Student: A loop tryptophan stands out at the binding site of this target, an ACR family protein from Chromatiaceae.

The target is MNLFSLLLNHSLAPGRRHAAPIAALVGLCLGLPPAGDLYAAEQVRVRVGPAAFQVELAQTQEERRRGLMFRRHLPADQGMLFTQPPARAEFWMKNTLIPLDLLYFDAAGTLLQIVPEAQPCRQQDCPTYPSTSTAVGYILEIKGGEAARQAIQVGDPLALIR

The starting minibinder is EDEDEDEDDDAKLRRFSRLMRELAANDDLSEEEGIRQLANFLDSLGMNLSSDFLADILEYIKEENLDVEEFFRLIKDYNDNNPIQ

Predicted structure:
């Protein structure tokens, strides 16, 4: 099934597609490598208080813009870690399909604020979830509800683990 | 008509729609190759999307039953608006 034919509401007249060339001997396509992720997100393991997560790092402006947009699944032990020079964080849920907890840390890795269960938004104008602090250095996005399930609390430290 | 770096959005949409119809009509096209061609086209418009991100968007488009114009507008909206996630 051609994915792109599923995306079109109107197709050409049925008779035109019947004239497709048949002489193409489909050789073995197994020699091609898997679709190259020309870019593989860097991952690290972190601990937040009592909980550990395997997280993707969003360091470049492009990675930060994309975030977790259009992700359908996020395992409870995974997430995305954003870094920035200390500033106010103002995150949104535009094009985000699953609920997330937003965790805002200072540059020393101390948890300052939890935005629990920020909801998906597919609208043109989505609300933002600004930090109260102007000195946020890390933001962690995890599956909605996971901060509560793991008893993560304001004041808990963020730490890399090996 | 086509070397213009500031091509208007309607012209871009027409070219995008043509590409989508060509991809849809190619019964021998793998998903991987189709996504790569779409990513290359979008890159030529200044819209640099990785193949894995574009694949996620395509799955969303399929599930929401969005048409080609809505798909283009979603990509353009993402590209033109850059608040931090």
């Amino acid at each position: 099934m051609n994915l792109f034919s599923l995306l079109l509401n109107h197709s050409l007249a049925p008779g035109r597609r019947h004239a497709a060339p048949i002489a193409a001997l489909v050789g073995l396509c197994l020699g091609l490598p898997p679709a190259g992720d020309l870019y593989a997100a860097e991952q690290v393991r972190v601990r937040v208080g009592p909980a550990a997560f395997q997280v993707e790092l969003a360091q470049t402006q492009e990675e930060r813009r994309r975030g977790l947009m259009f992700r359908r699944h996020l395992p409870a032990d995974q997430g995305m870690l954003f870094t920035q020079p200390p500033a106010r964080a103002e995150f949104w849920m535009k094009n985000t399909l699953i609920p997330l907890d937003l965790l805002y840390f200072d540059a020393a890795g101390t948890l300052l604020q939890i935005v629990p269960e920020a909801q998906p938004c597919r609208q043109q104008d989505c609300p933002t979830y600004p930090s109260t602090s102007t000195a946020v250095g890390y933001i962690l996005e995890i599956k909605g509800g996971e901060a509560a399930r793991q008893a993560i609390q304001v004041g808990d430290p963020l730490a890399l683990i090996r | 008509e086509d070397e213009d770096e500031d091509e208007d959005d309607d012209a871009k949409l027409r070219r995008f729609s043509r590409l989508m119809r060509e991809l849809a009509a190619n019964d021998d096209l793998s998903e991987e190759e189709g996504i790569r061609q779409l990513a290359n086209f979008l890159d030529s418009l200044g819209m640099n999307l990785s193949s894995d991100f574009l694949a996620d968007i395509l799955e969303y488009i399929k599930e929401e039953n969005l048409d080609v114009e809505e798909f283009f507008r979603l990509i353009k909206d993402y590209n033109d608006n850059n608040p931090i996630q």

Tutor: The structures and binding effects we discuss are inferred by computation, not observed. Replacements are always in the binder, and the residues they contact are the target's.

Student: Take Asn26→Gln, Asp52→Ala, Leu58→Gln and Tyr60→Met. Asn26 hydrogen-bonds to Asn2, Asp52 pairs with Arg66, Leu58 touches Leu3 and Phe4, and Tyr60 meets Phe70, Leu97 and Arg122. Is association less stable?

Tutor: Yes, it is predicted to be, and no reliable pose emerges. Losing a salt bridge and hydrophobic packing together may be responsible.

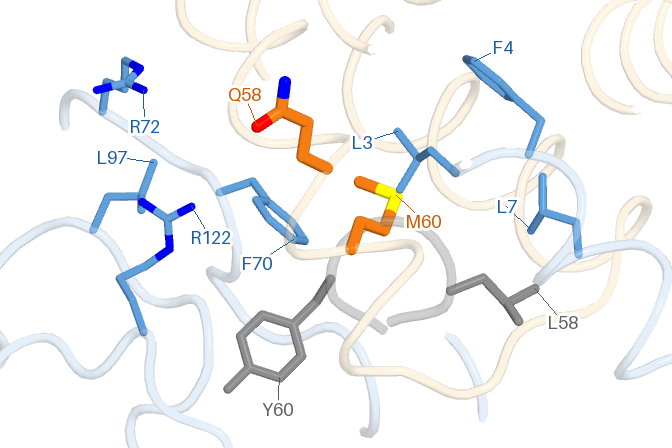
Tyr60→Met and Leu58→Gln near Phe70 and Phe4, with old side chains gray, new ones orange and target residues blue. Dashes in these pictures mark polar contacts in a single prediction; the description keeps to bonds found in a majority of the models.

Student: Leu23 lies against Phe4, Asp77 pairs with Lys94, Pro83 touches Trp92, and Gln85 bonds to Arg64 and Thr96. With Leu23→Lys, Asp77→Ser, Pro83→Tyr and Gln85→Asp, do we lose affinity?

Tutor: Yes, predicted affinity falls, and the placement is uncertain. Charged lysine probably suits Phe4 poorly, and serine cannot form a salt bridge.

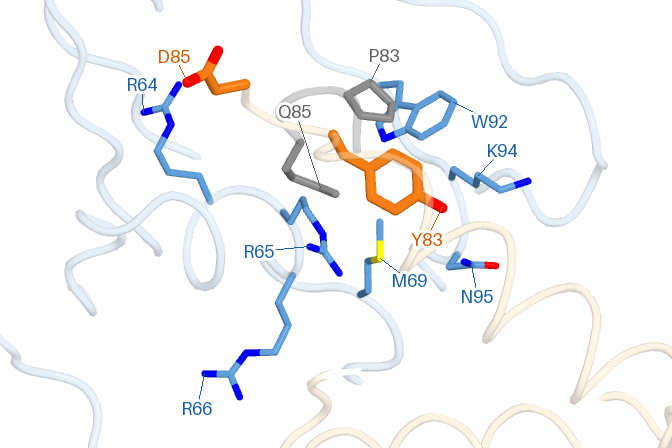
Gln85→Asp and Pro83→Tyr near Arg64 and Trp92, laid onto the parent's pose.

Student: Leu38 grazes Phe4, while Tyr78 rests on Arg65, Arg66 and Met69. Are Leu38→Asn and Tyr78→Asn harmful or helpful?

Tutor: Very harmful, the prediction says, with no dependable pose. Small, polar asparagine likely cannot replace the ring's broad packing or leucine's hydrophobic bulk.

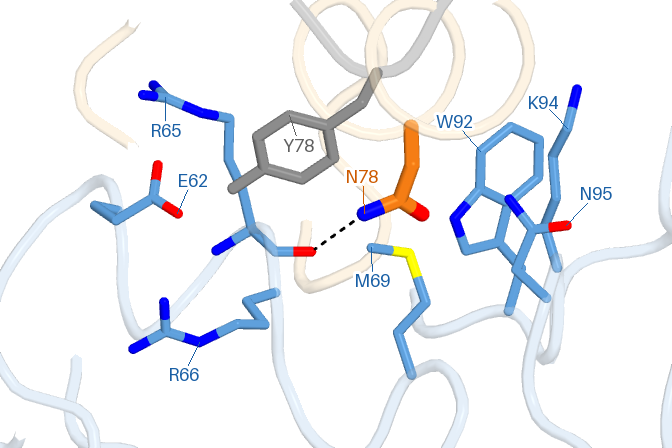
Tyr78→Asn near Arg65, Arg66 and Met69.

Student: Glu31 touches Leu3, Asp67 has no steady partner, and Pro83 meets Trp92. Say whether Glu31→Asp, Asp67→Thr and Pro83→Tyr raise binding.

Tutor: They do in the model, so this mutant becomes the parent sequence. Asp31 adds a hydrogen bond to Leu3's backbone, Thr67 brushes Ser11, and Tyr83 lies against Trp92. The new bond and aromatic pairing may both help.

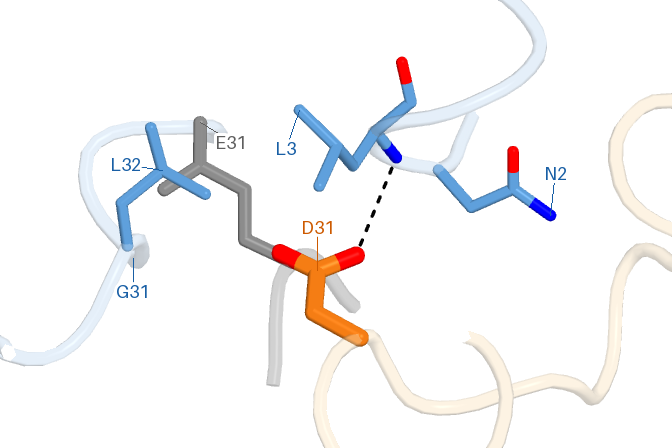
Glu31→Asp near Asn2 and Leu3.

Student: Ile57 touches Phe70, Leu58 meets Leu3 and Phe4, Lys62 meets Leu7, and Gln85 now rests on Trp92. How would Ile57→Val, Leu58→Arg, Lys62→Leu and Gln85→Arg change engagement?

Tutor: They greatly weaken predicted engagement, leaving the pose unresolved. Placing arginine's charge against Leu3 and Phe4 is one plausible cause.

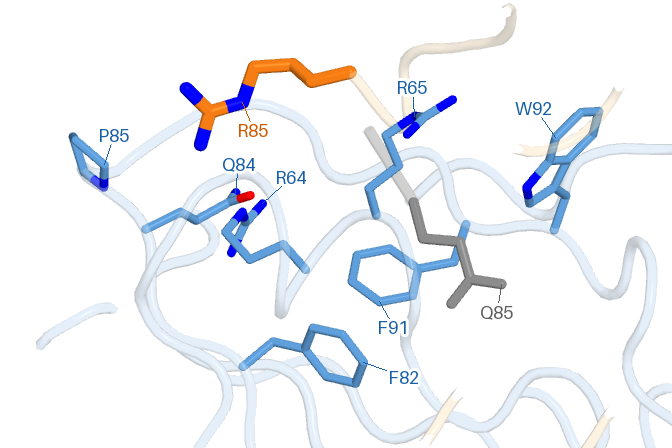
Gln85→Arg near Arg64 and Trp92, laid onto the parent's pose.

Student: Glu63 pairs with Arg72, and Asn79 makes a backbone bond to Arg65. True or false: Glu63→Ser and Asn79→Gln change binding very little.

Tutor: True, as modelled, although the pose shifts. Ser63 hydrogen-bonds to Arg72 and Gln79 keeps the backbone bond, which may suffice. The parent sequence stays.

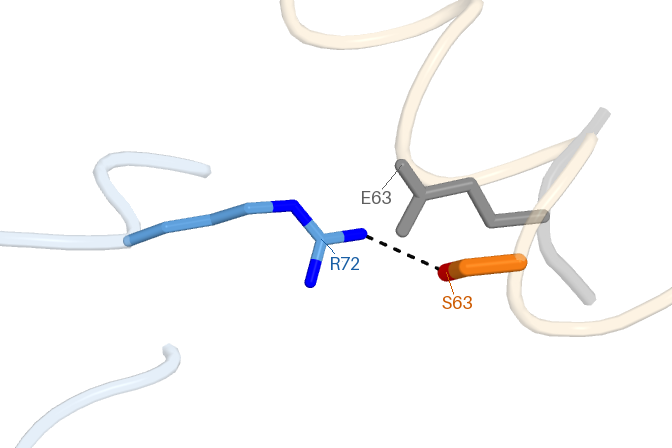
Glu63→Ser beside Arg72.

Student: Met20 touches Phe4, Lys62 touches Leu7, and Leu66's backbone bonds to Ser11. Do Met20→Ala, Lys62→Ser and Leu66→Ile destabilize association?

Tutor: Yes, association is expected to weaken, and no trustworthy pose appears. Alanine and serine may be too small to cover that hydrophobic helix.

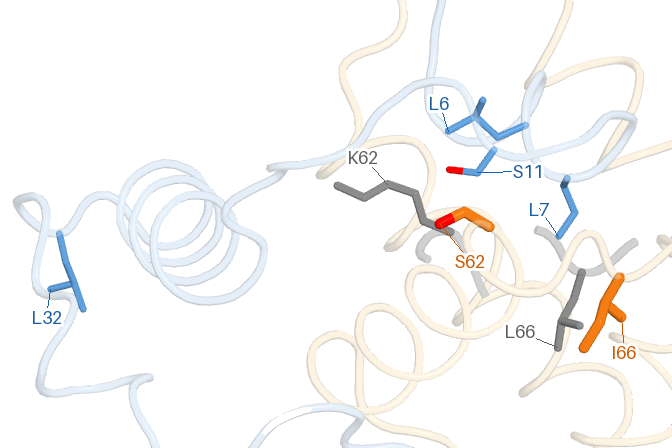
Lys62→Ser and Leu66→Ile near Leu7 and Ser11.

Student: Consider Met20→Val, Lys62→Val, Tyr78→Phe and Gln85→Asn. The old residues touch Phe4, Leu7, Met69 and Trp92 respectively, and Tyr78 also bonds to Glu62 and Arg65. Do we lose affinity?

Tutor: No, we gain predicted affinity, and this becomes the parent sequence. Val20 meets Phe4 and Leu8, and Val62 meets Leu6 and Leu7. Phe78 packs against Arg65, Arg66 and Met69, suggesting the hydroxyl is dispensable. Asn85 bonds to Thr96 and the backbones of Arg64 and Lys94. Wider packing and added bonds may share the credit.

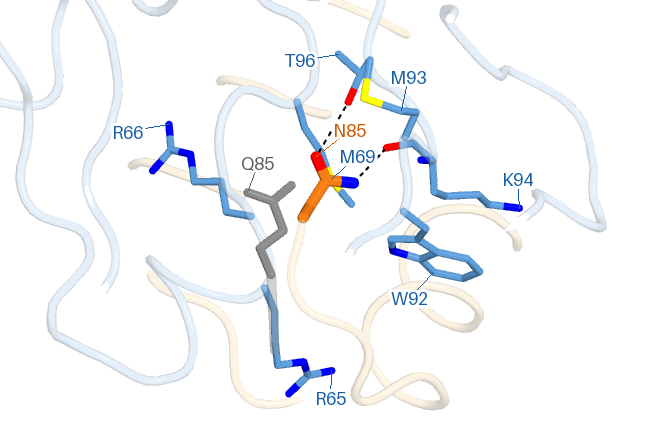
Gln85→Asn near Lys94 and Thr96, with the old binder laid onto the new pose.

Student: Ile61 grazes Leu7, and Glu64 pairs with Arg72 and Arg122. Do Ile61→Leu and Glu64→Tyr harm or help the complex?

Tutor: They are predicted to harm it greatly. Leu61 only brushes Phe70. Tyr64 bonds to Phe70's backbone and packs against Phe70, Arg72 and Leu97, but that apparently cannot repay two lost salt bridges.

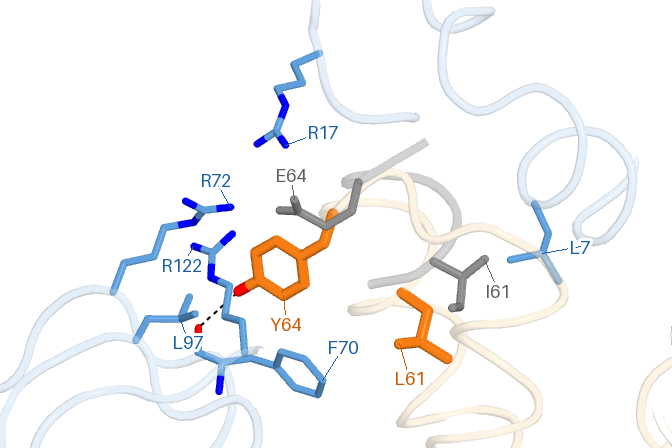
Glu64→Tyr and Ile61→Leu near Arg72, Arg122 and Leu7.

Student: Ala24 bonds to Asn2 and nestles against Phe4, Ser5 and Leu8. Asn26 grazes Asn2, and Phe71 touches Leu7. Say whether Ala24→Leu, Asn26→Gln and Phe71→Ile raise binding.

Tutor: They don't; computed binding drops sharply. Leu24 touches Ser5, Leu8 and Asn9 but loses Asn2 and Phe4. Gln26 has no steady partner, and Ile71 merely skims Ser11. Leucine may crowd a spot that fits alanine.

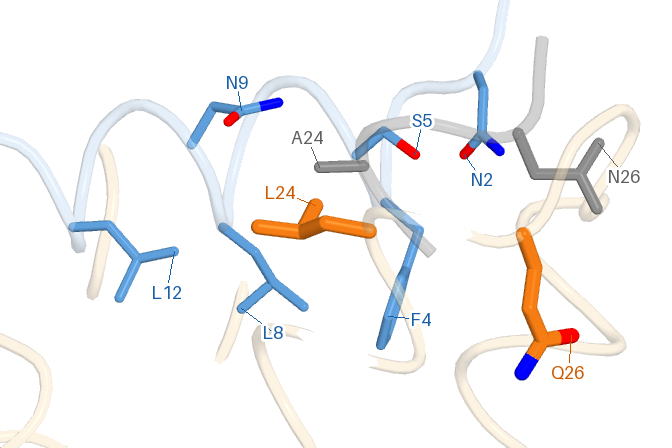
Ala24→Leu and Asn26→Gln near Asn2, Phe4 and Leu8.

Student: Leu49 brushes Glu62, Glu64 holds its two arginines, and Asp77 bonds to Gln124. How would Leu49→Met, Glu64→Met and Asp77→Asn affect engagement?

Tutor: They weaken modelled engagement. Met49 still brushes Glu62, while Met64 only grazes Arg122 and Asn77 only grazes Lys94 and Gln124. Removing acids from this basic surface is the likely cost.

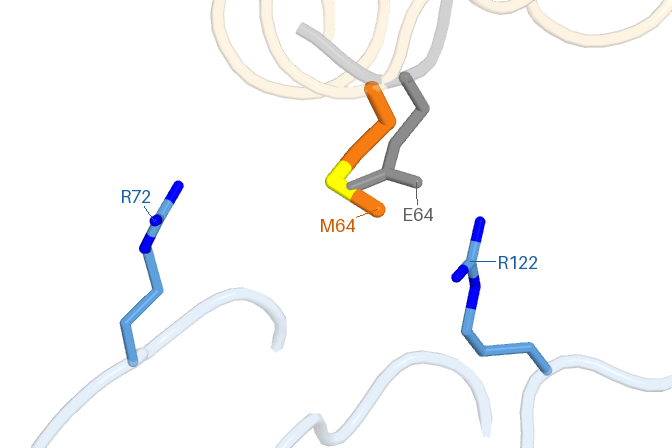
Glu64→Met beside Arg72 and Arg122.

Student: Ser50 bonds to Glu62, and Asn85 to Arg64, Lys94 and Thr96. True or false: Ser50→Ala and Asn85→Arg barely change binding.

Tutor: True, by prediction, and the parent sequence stays. Ala50 loses its contact, but Arg85 pairs with Glu141, bonds to Trp92's backbone and lies against Phe82 and Phe91. Gains may offset losses.

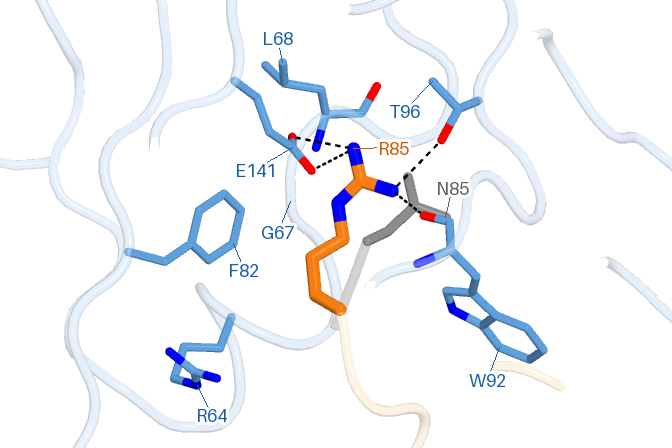
Asn85→Arg near Trp92 and Glu141.

Student: Phe53 touches Glu62, Arg66 and Phe70, Glu59 has no steady partner, Asn82 grazes Gln61 and Arg65, and Asn85 has those same bonds. Do Phe53→Val, Glu59→Thr, Asn82→Pro and Asn85→Gln make association less stable?

Tutor: No, predicted stability is about the same, so none is adopted. Val53 touches only Glu62, and Thr59 and Pro82 lack steady partners. Gln85 loses Thr96 but keeps the Arg64 and Lys94 bonds, which may be enough.

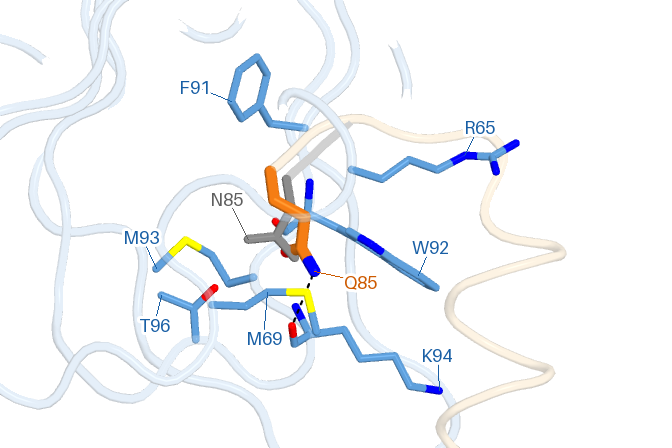
Asn85→Gln near Trp92, Lys94 and Thr96.

Student: Leu49 and Phe53 sit as before, Asn65 bonds to His10, and Asn81 bonds to Arg65 and touches Trp92. With Leu49→Ile, Phe53→Val, Asn65→Gly and Asn81→Ser, does affinity fall?

Tutor: No, computed affinity rises, giving a new parent sequence. Ile49 grazes Glu62, Val53 touches Glu62 and Arg66, Gly65 skims His10, and Ser81 keeps the Arg65 bond. The binder's Asp56 now reaches Phe70, but the contacts don't clearly explain the gain.

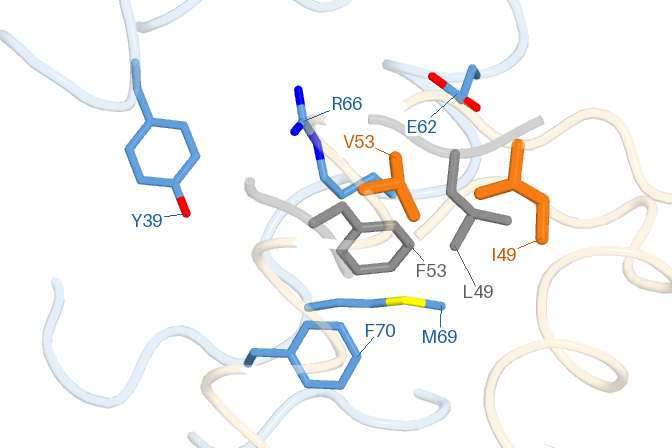
Phe53→Val and Leu49→Ile near Glu62, Arg66 and Phe70.

Student: Leu74 rests on Phe70. Ile84 touches Arg64 and Phe91 and pairs its backbone with Glu90 and Trp92. Are Leu74→Ile and Ile84→Ser harmful or helpful?

Tutor: Helpful, by prediction, and both enter the parent sequence. Ile74 only brushes Phe70 and Asn95, while Ser84 keeps isoleucine's contacts, plausibly because backbone bonds need no large side chain. The binder's Ile61 packs against Leu7, but the reason for the improvement is unclear.

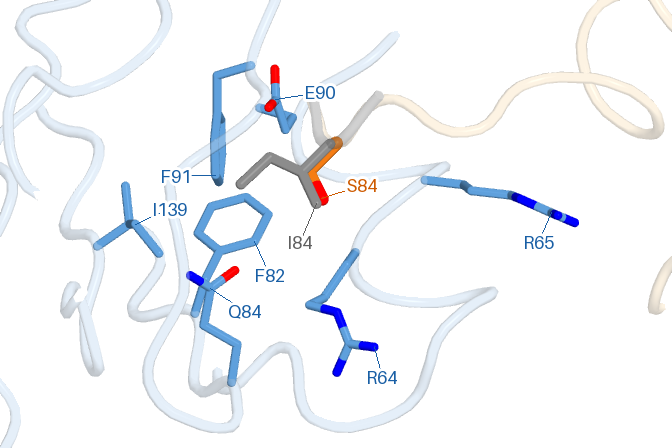
Ile84→Ser near Arg64, Glu90 and Phe91.

Student: Asn48 grazes Glu62, Glu64 pairs with both arginines, and Tyr83 lies against Glu90, Trp92 and Thr128. Say whether Asn48→His, Glu64→Asn and Tyr83→Arg raise binding.

Tutor: They don't; predicted binding falls steeply. His48 still grazes Glu62. Arg83 gains a salt bridge to Glu90, but the binder's Ser84 loses its backbone bond there, and Asn64 only skims Arg122. Losing the acid again seems costly.

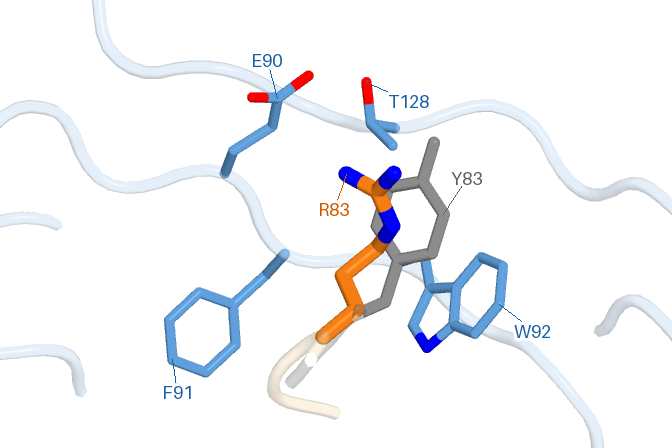
Tyr83→Arg near Glu90, Trp92 and Thr128.

Student: Which design comes out best?

Tutor: The mutant that adds Leu74→Ile and Ile84→Ser, with a confidently modelled interface and far better predicted binding than the start.

Its sequence is EDEDEDEDDDAKLRRFSRLVRELAANDDLSDEEGIRQLANFLDSLGMNISSDVLADILEYIVEEGLTVEEFFRIIKDFNDSNYSN

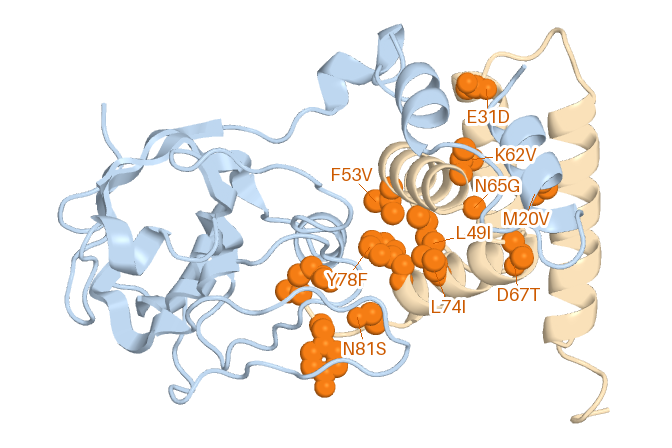
The final complex, with the target pale blue, the binder pale orange and side chains that differ from the start as orange spheres.

Student: What does this target want from a binder?

Tutor: The predictions favor hydrophobic cover for the target's Leu3, Phe4, Leu7 and Leu8, supplied by the binder's Val20, Leu23, Leu58, Val62 and Phe71, with a small Ala24. The binder's Ile57 and Tyr60 cover the target's Phe70.

They also favor acids at binder positions 64, facing Arg72 and Arg122, and 77, facing Lys94 and Gln124. Aromatic rings suit position 78, against Arg65, Arg66 and Met69, and position 83, against Trp92. Positions 84 and 85 grip the target's backbone and accept varied side chains.

Avoid neutralizing Glu64, putting polar residues at binder positions 23 or 58, enlarging Ala24 or removing the ring at 78. Since every mutant combines replacements, each single-position preference remains an inference.